A two-helix minibinder against a Flavobacterium YD repeat-containing protein

The binder covered a mostly helical surface of a YD repeat-containing protein from Flavobacterium, where aromatic and aliphatic side chains lay among lysines and amides from neighbouring loops and strands. Nothing was measured: every structure and outcome here came from prediction.

Target, possibly a single domain: METTYTVISIQDGYVWEFKYDLNGEIMHFKKLNGSLKQKQADWLIGSDIIEQIMDEITGELELKKTGERKGKFAINENIMKEVWIPNLKKNFKIEVNAPTPTFDLFWKTYPENKNSVKKVAKERWEKLTEANKIKLMKNLPEYIKEKRKANHFFPYAEVFIRQGWWDK

Starting binder: MERRNYTREELEALIGEYSEDVVEEFKMYLEGPGSATPEEIERREKASEDFDWLVEKLLKVLEAE

The two are predicted to dock like this:
């Protein structure tokens, strides 16, 4: 599952596409029209500052690193949501598409238990609202991490959905 | 800028204040400095560095939430 941000340059019309997984980690960056220009790549990813400098003793020209520029690339979804969208509106129009999570994604993500009843879990999943499906999947990684850190057993998938432990 | 601990709300406000200079730095990157003075160029570059620092701090606050 992925959230897609379509970033449109207001002045120049180029279009960049960013896709993030449910953990907010970058899955995909694509330019949708034309080529990514070197200076655009430098702004996104960063670059070394290279200058041609004459050696005052020998008179020879050398290429030397004189500094670095940090990139502005939205490597995680929080940068896109909390920095680019609110602060770069003069440069970019940003459109968001976030699909609803599926039961198959939940089932693959939740720790496997051969005693879990998939049919019952699916029925309970389908009764969740779209908002609650999204909230469940957003909170699930941290729930799994905390349970494993505490060395606790996981409830059956169908119990997890019913009892709302993901909403905490 | 003073590099101290800021609240989330302070970080968001400061990032917003510096964003105009980041926009101008981007334009300098693509098109060159135009009629900007050396002092204006240095200010924009400094503001871009401060912006980066503020964003890093905001992300750490968001991770803790």
């Amino acid at each position: 599952m992925e959230t897609t941000y379509t970033v449109i340059s207001i002045q120049d019309g180029y279009v960049w596409e960013f896709k993030y997984d449910l953990n907010g980690e970058i899955m995909h960056f694509k330019k949708l029209n034309g080529s990514l220009k070197q200076k655009q790549a430098d702004w996104l990813i960063g670059s070394d500052i290279i200058e041609q400098i004459m050696d005052e003793i020998t008179g020879e020209l050398e290429l030397k690193k004189t500094g670095e520029r940090k990139g502005k690339f939205a490597i995680n979804e929080n940068i896109m949501k909390e920095v680019w969208i609110p602060n770069l509106k003069k440069n970019f129009k940003i459109e968001v598409n976030a699909p609803t999570p599926t039961f198959d994604l939940f089932w693959k993500t939740y720790p496997e238990n051969k005693n879990s009843v998939k049919k019952v879990a699916k029925e309970r999943w389908e009764k969740l609202t779209e908002a609650n499906k999204i909230k469940l999947m957003k909170n699930l990684p941290e729930y799994i991490k905390e349970k494993r850190k505490a060395n606790h057993f996981f409830p059956y998938a169908e119990v997890f959905i019913r009892q709302g432990w993901w909403d905490k | 800028m003073e590099r101290r601990n800021y609240t989330r709300e302070e970080l968001e406000a400061l990032i917003g204040e510096y964003s105009e200079d980041v926009v101008e730095e981007f334009k300098m990157y693509l098109e060159g400095p135009g009629s900007a003075t050396p002092e204006e160029i240095e200010r924009r570059e400094k503001a871009s560095e401060d912006f980066d620092w503020l964003v890093e701090k905001l992300l750490k606050v968001l991770e803790a939430e």

Binder helix 1 ran past target Asn87, Trp43 and Gln40, while helix 2 lay along target Lys72, Val83 and Ile79. Each mutant was built on and compared with the best design so far, the template, which stayed in place unless beaten.

The p.Lys27Tyr + p.Leu30Gln + p.Pro33Glu mutant was predicted to perform on a par with the template. In helix 1, Tyr27 packed on target Gln11 and hydrogen-bonded to Asn91, where lysine had only brushed Gln11. Gln30 kept target Gln40 but lost Lys39, perhaps offsetting that gain. Loop position 33 stayed clear of the target.

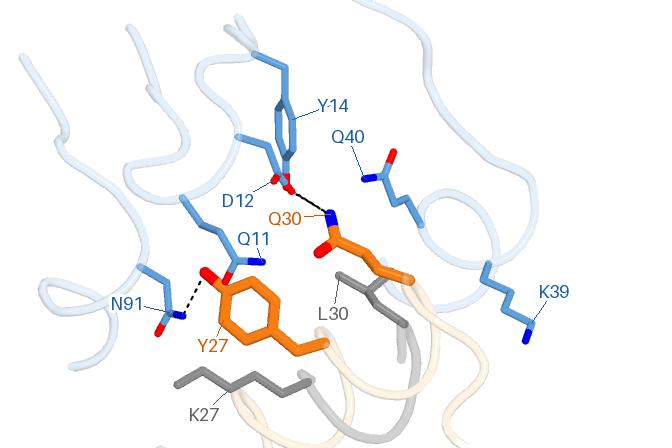
Changes p.Leu30Gln and p.Lys27Tyr near target Gln11, Gln40 and Asn91, with old side chains gray, new ones orange and target residues blue. Only one of the repeated predictions is pictured each time, with dashes for its possible hydrogen bonds; the text goes by what most predictions agree on, which may be fewer bonds.

Between the template and p.Ser19His + p.Glu31Arg + p.Leu62Asn, the template was by far the better predicted binder. Ser19 of helix 1 had hydrogen-bonded to the target's Asn87 backbone, a spot possibly too tight for histidine. Glu31 had bonded to target Gln11, and Leu62 had rested on Asn78 and Glu82. The mutant had no reliable placement.

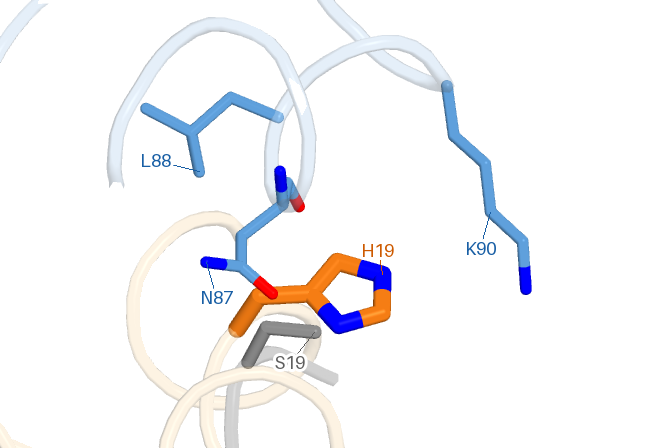
Change p.Ser19His beside target Asn87, Leu88 and Lys90.

Calculations indicated that p.Glu20Trp + p.Tyr29Gln + p.Glu31Leu strongly disfavored complex formation. These helix 1 changes removed Glu20's salt bridge to target Lys90, Glu31's hydrogen bond, and the Tyr29 ring that had lain against target Asp42 and Arg69. No convincing pose emerged to show which mattered.

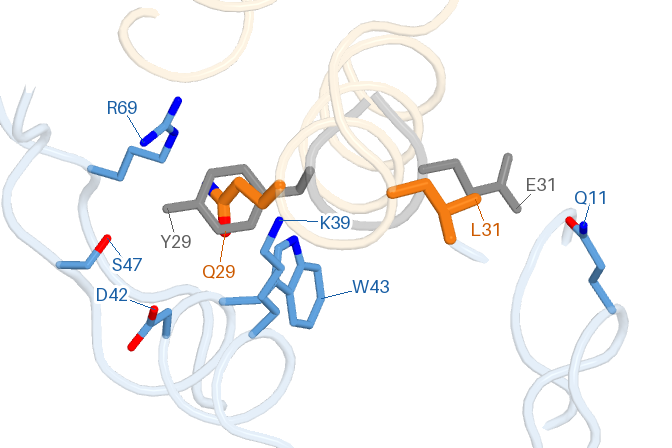
Changes p.Tyr29Gln and p.Glu31Leu with target Gln11, Asp42 and Arg69.

The p.Ser48Tyr + p.Leu58Pro + p.Leu59Phe mutant performed far worse in prediction, and its position was uncertain. In helix 2, Ser48 had hydrogen-bonded to target Lys72 and Leu59 had packed on Asn78 and Ile79. Leu58 was peripheral, but proline there may have broken the helix.

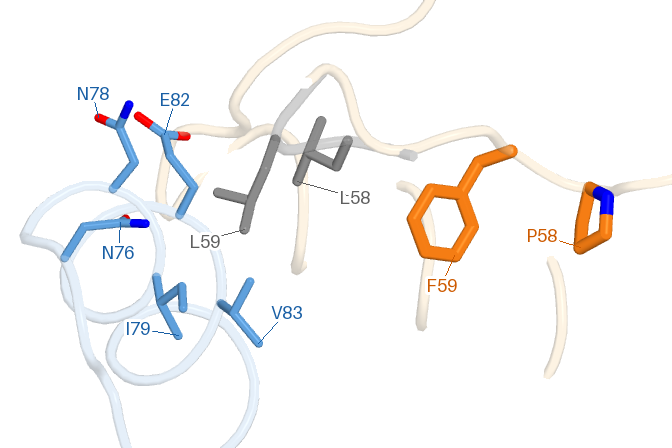
Changes p.Leu59Phe and p.Leu58Pro, superposed near target Asn78, Ile79 and Val83.

Compared with p.Glu12Val + p.Tyr29Asn + p.Leu62Phe, the template was the better predicted binder. Removing Glu12 from beside target Glu82 should have eased repulsion, but shrinking Tyr29 and enlarging Leu62 perhaps cost more. The mutant's pose was too doubtful to tell.

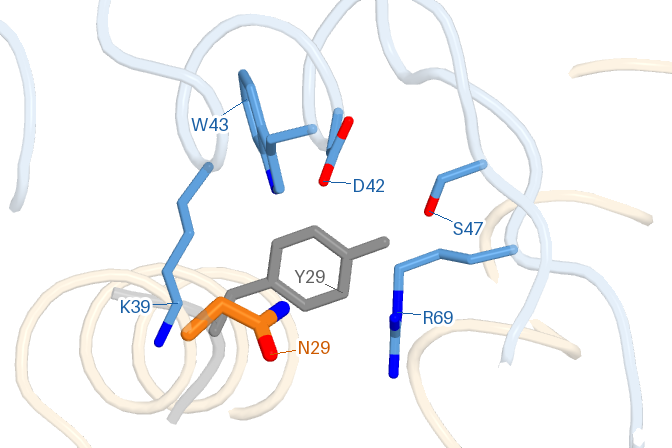
Change p.Tyr29Asn among target Asp42, Ser47 and Arg69.

The calculations indicated that p.Glu25Leu + p.Leu30Gln + p.Asp52Ser favored complex formation, and this became the template. Gln30 now hydrogen-bonded to target Tyr14 and Gln40, which leucine's side chain could not, and its backbone bonded to Lys37. Leu25 grazed target Trp43, and Ser52 in helix 2 replaced a salt bridge to target Lys72 with a hydrogen bond. Helix 1 apparently reseated, with Val22 and Tyr29 against target Trp43. Gln30 had appeared earlier without these bonds, so its context probably mattered.

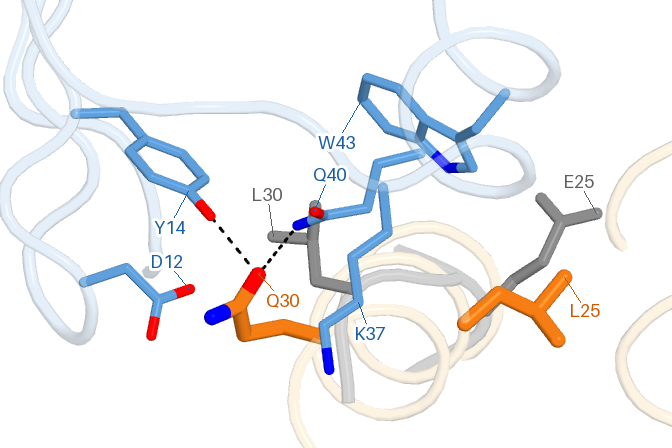
Changes p.Leu30Gln and p.Glu25Leu, superposed near target Tyr14, Lys37, Gln40 and Trp43.

The p.Tyr29Phe + p.Glu31Asp + p.Val55Lys mutant was predicted to perform far worse, with no dependable pose. Phenylalanine preserved the ring that had packed on target Lys39, Gln40 and Trp43, and aspartate shortened the side chain bonded to Gln11. Lys55 in helix 2 was perhaps more damaging, putting charge where valine had met target Val83.

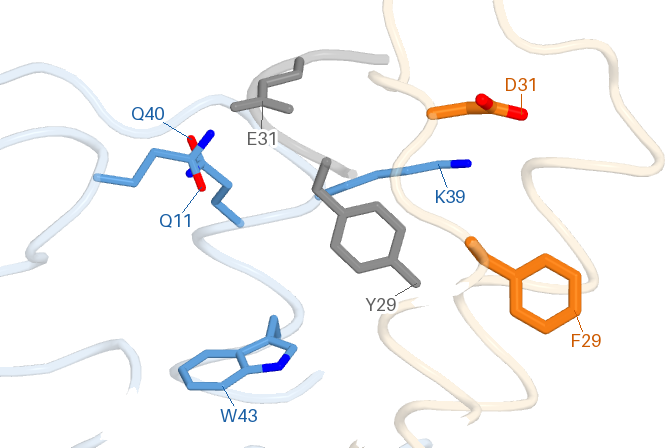
Changes p.Tyr29Phe and p.Glu31Asp, superposed near target Gln11, Lys39 and Trp43.

Of the template and p.Phe26Ile + p.Tyr29Gln + p.Leu59Tyr, prediction heavily preferred the template. Phe26 of helix 1 had filled a largely aromatic target pocket formed by Tyr14, Trp16, Leu36, Gln40, Trp43 and Phe92. Losing both rings while enlarging Leu59 plausibly explained why the mutant found no clear seat.

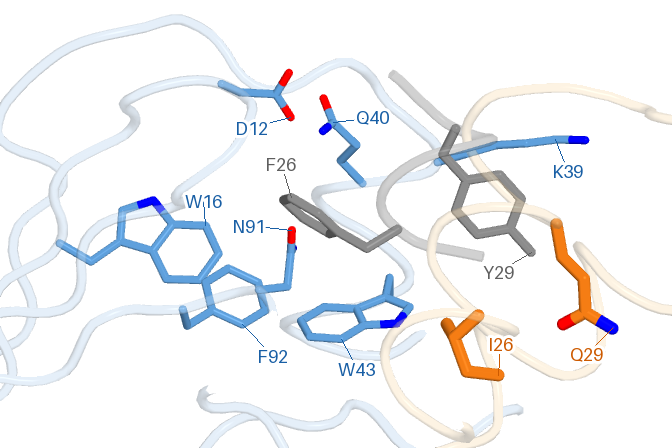
Changes p.Phe26Ile and p.Tyr29Gln, superposed near target Trp16, Trp43 and Phe92.

By calculation, p.Glu12Asn + p.Phe26Tyr + p.Glu49Ala strongly disfavored the complex and left its geometry unresolved. Tyrosine brought a hydroxyl that the pocket may have been unable to satisfy, while Ala49 in helix 2 removed the glutamate that had touched target Arg69.

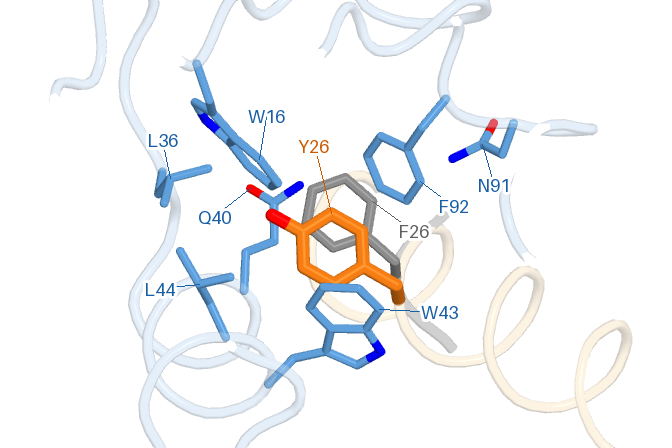
Change p.Phe26Tyr, superposed among target Trp16, Leu36 and Trp43.

The p.Glu20Ile + p.Phe26Tyr + p.Leu58Lys mutant performed far worse in the model and could not be placed securely. Tyr26 recurring with different partners strengthened the suspicion against it, although Glu20's bridge to target Lys90 also went and Leu58 became charged.

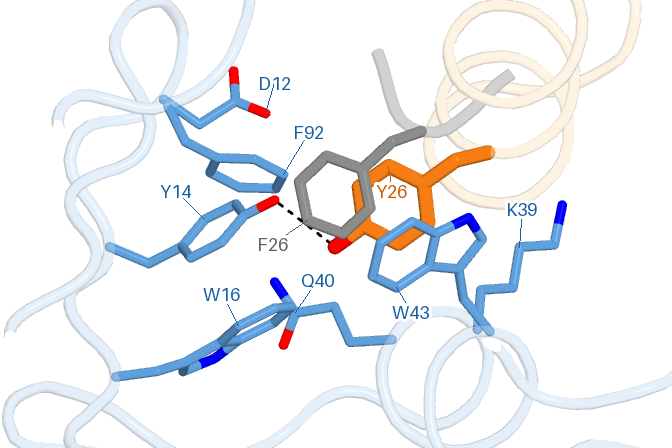
Change p.Phe26Tyr with target Tyr14, Trp16 and Phe92.

Between the template and p.Lys27Tyr + p.Lys57Gln + p.Lys60Glu, the better predicted binder was the mutant, which was carried forward. Tyr27 spread over target Gln11, Asp12 and Asn91 and hydrogen-bonded to the Asn91 backbone, where lysine had made only glancing contact. Binder Glu20's salt bridge and Gln30's contacts with target Gln40 were lost. The helix 2 changes made no lasting contact but lowered the binder's charge, possibly suiting this lysine-rich target. Tyr27 had earlier featured in a tie, so the credit remained unclear.

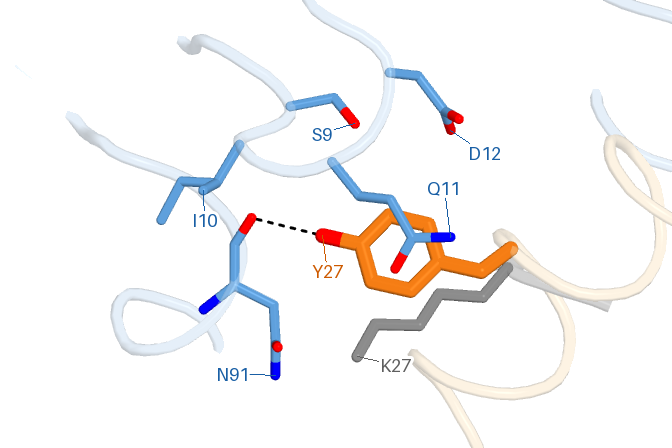
Change p.Lys27Tyr against target Gln11, Asp12 and Asn91.

Calculations indicated that p.Glu31Arg + p.Arg44Tyr + p.Val55Thr favored complex formation, making this the next template. Arg31 gave up the bond to target Gln11 and merely skimmed Lys37, but removed a negative charge near Asp12, perhaps relieving repulsion. Its earlier appearance in a losing mutant may have reflected its companions. Thr55 packed on target Ile79 instead of Val83, and Tyr44 in helix 2 made no steady contact. Binder Leu25 settled on target Trp43 and Gln30 regained Gln40, while Tyr27 left Asn91.

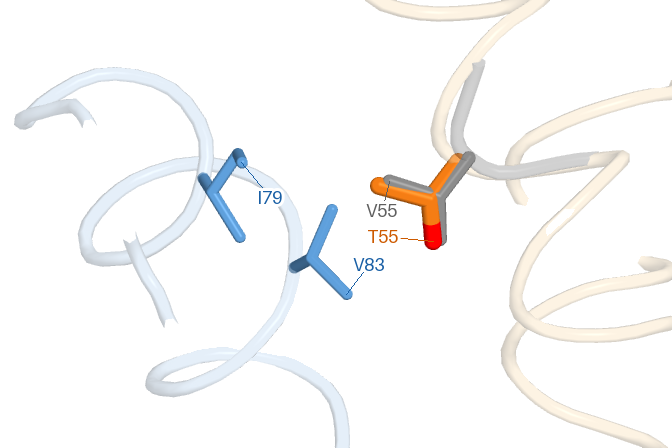
Change p.Val55Thr beside target Ile79 and Val83.

The p.Glu12Tyr + p.Ile15Thr + p.Tyr29Glu mutant was predicted to perform far worse and lacked a trustworthy pose. Glu12 had faced target Glu82 and Ile15 had only brushed Val83 and Asn87, so the likelier cost was a carboxylate replacing the ring against target Trp43.

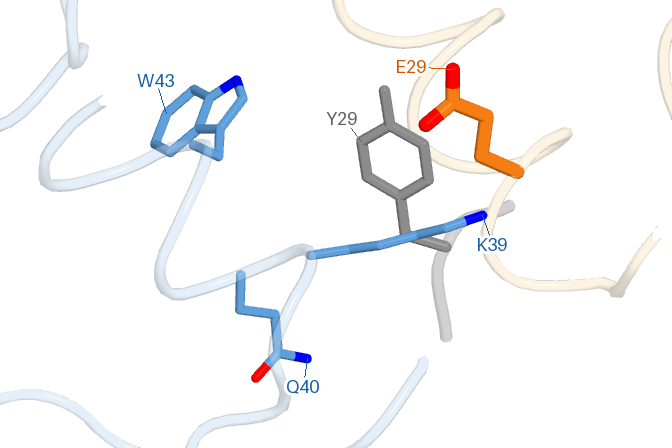
Change p.Tyr29Glu near target Lys39, Gln40 and Trp43.

Of the template and p.Leu25Glu + p.Tyr27Lys + p.Gln30Ala, the template was predicted to bind better. These reversions at 25 and 27 still made contact: Glu25 hydrogen-bonded to target Trp43, and Lys27 lay on Asn91 rather than Gln11. Ala30 kept the backbone bond to target Lys37 but lost Tyr14 and Gln40, suggesting that the glutamine side chain mattered.

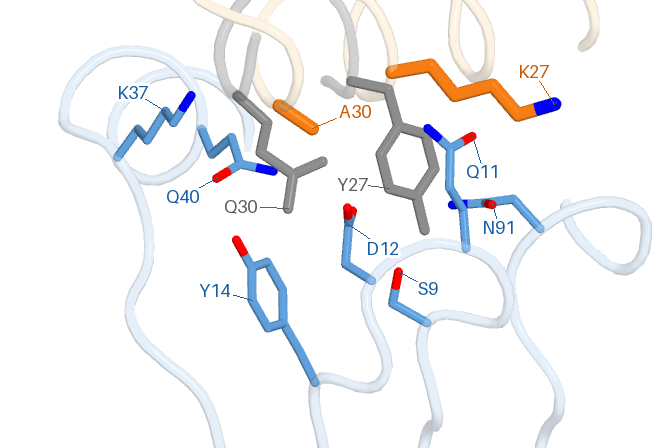
Changes p.Gln30Ala and p.Tyr27Lys with target Gln11, Tyr14, Gln40 and Asn91.

In the calculations, p.Phe26Asn + p.Leu58Phe + p.Glu65Ile strongly disfavored the complex, and no firm pose resulted. Leu58 and terminal Glu65 had contributed little contact, which pointed to asparagine being too small and polar for the aromatic pocket.

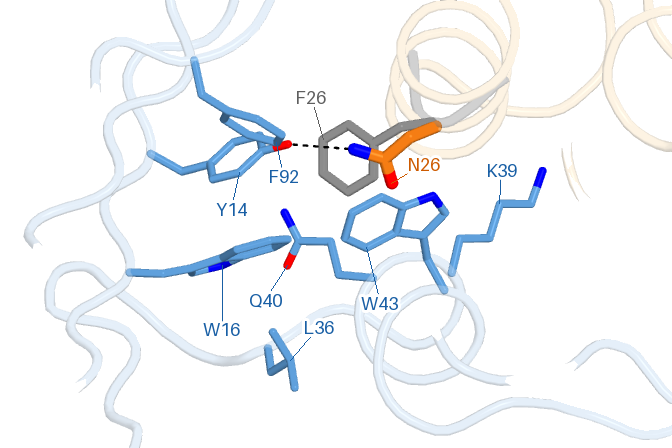
Change p.Phe26Asn among target Tyr14, Trp16, Leu36 and Trp43.

The p.Glu12Pro + p.Tyr29His + p.Glu49Asp mutant performed worse in prediction. His29 retained target Lys39 and Gln40 but no longer reached Trp43, whereas Asp49 preserved the salt bridge to Arg69. Pro12 removed the repulsion with target Glu82, yet binder Arg8 lost its bridge to that residue, perhaps because proline distorted helix 1.

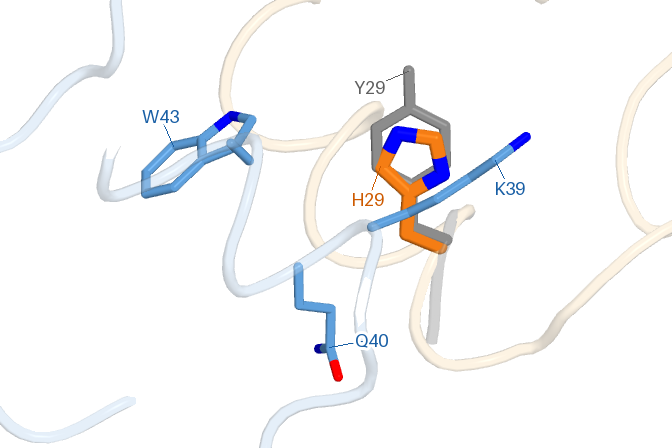
Change p.Tyr29His beside target Lys39, Gln40 and Trp43.

Set against p.Glu20Met + p.Val23Tyr + p.Gln30Ile, the template was much the better predicted binder, and the mutant's placement was unreliable. Glu20 had been marginal by then, but tyrosine may have crowded Val23's spot on target Asn91 and Phe92, and Ile30 could not reproduce glutamine's bond to Tyr14.

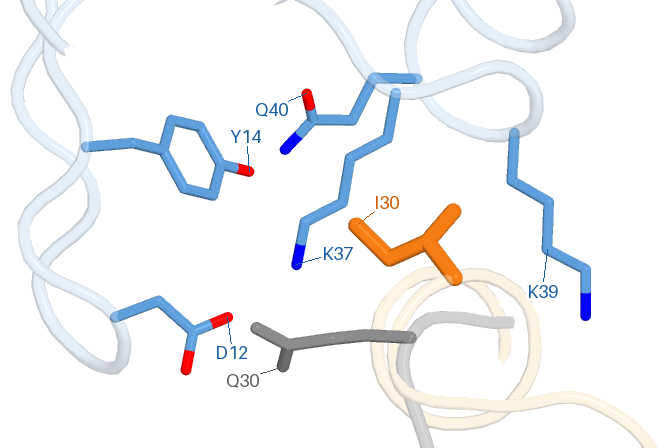
Change p.Gln30Ile near target Tyr14, Lys37 and Gln40.

Calculations indicated that p.Gln30Phe + p.Ser48Asp + p.Leu59Ile strongly disfavored complex formation. Phe30 touched only target Gln40, losing the bonds to Tyr14 and Lys37. Asp48 traded hydrogen bonds with target Lys72 for salt bridges to Lys72 and Arg69, while binder Glu49 lost its own bridge. Ile59 packed as leucine had. The added charge pairs apparently could not repay the lost hydrogen bonds.

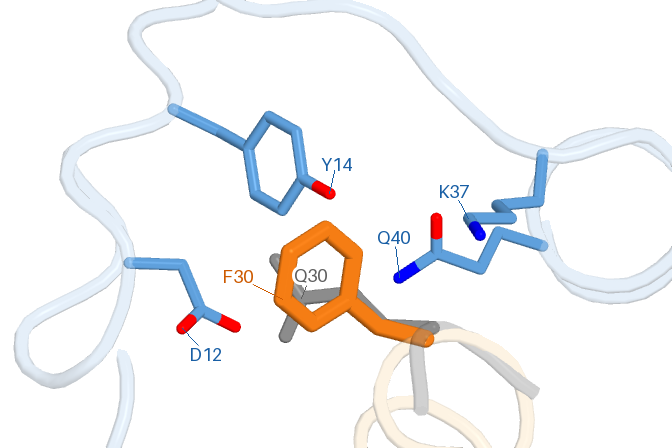
Change p.Gln30Phe with target Tyr14, Lys37 and Gln40.

The best design, predicted to bind far better than the start and with a confidently modelled interface, carried p.Glu25Leu + p.Lys27Tyr + p.Leu30Gln + p.Glu31Arg + p.Arg44Tyr + p.Asp52Ser + p.Val55Thr + p.Lys57Gln + p.Lys60Glu.

Final binder: MERRNYTREELEALIGEYSEDVVELFYMYQRGPGSATPEEIERYEKASEDFSWLTEQLLEVLEAE

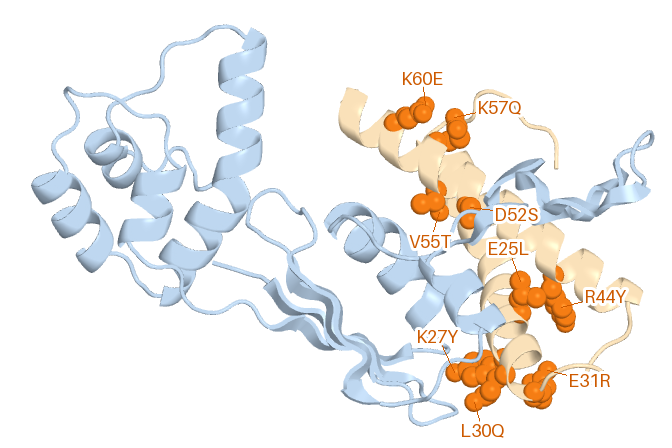
The whole final complex, with the target pale blue, the binder pale orange and side chains differing from the start as orange spheres.

Because changes always came in groups, individual preferences remained inferences. On binder helix 1, the predictions favored phenylalanine at 26 in the aromatic pocket, tyrosine at 29 and leucine at 25 against target Trp43, and glutamine at 30 bonding to target Tyr14. Small Ser19 and Val23 fitted beside target Asn87 and Asn91, and Arg8 paired with target Glu82. On helix 2, they favored serines at 48 and 52 for target Lys72, acids at 49 and 56 for target Arg69 and Lys70, and modest uncharged side chains at 55 and 59 over target Ile79. They argued against replacing either ring at 26 or 29, even conservatively, exchanging Gln30 for a nonpolar residue, placing lysine at 55, or putting proline within either helix.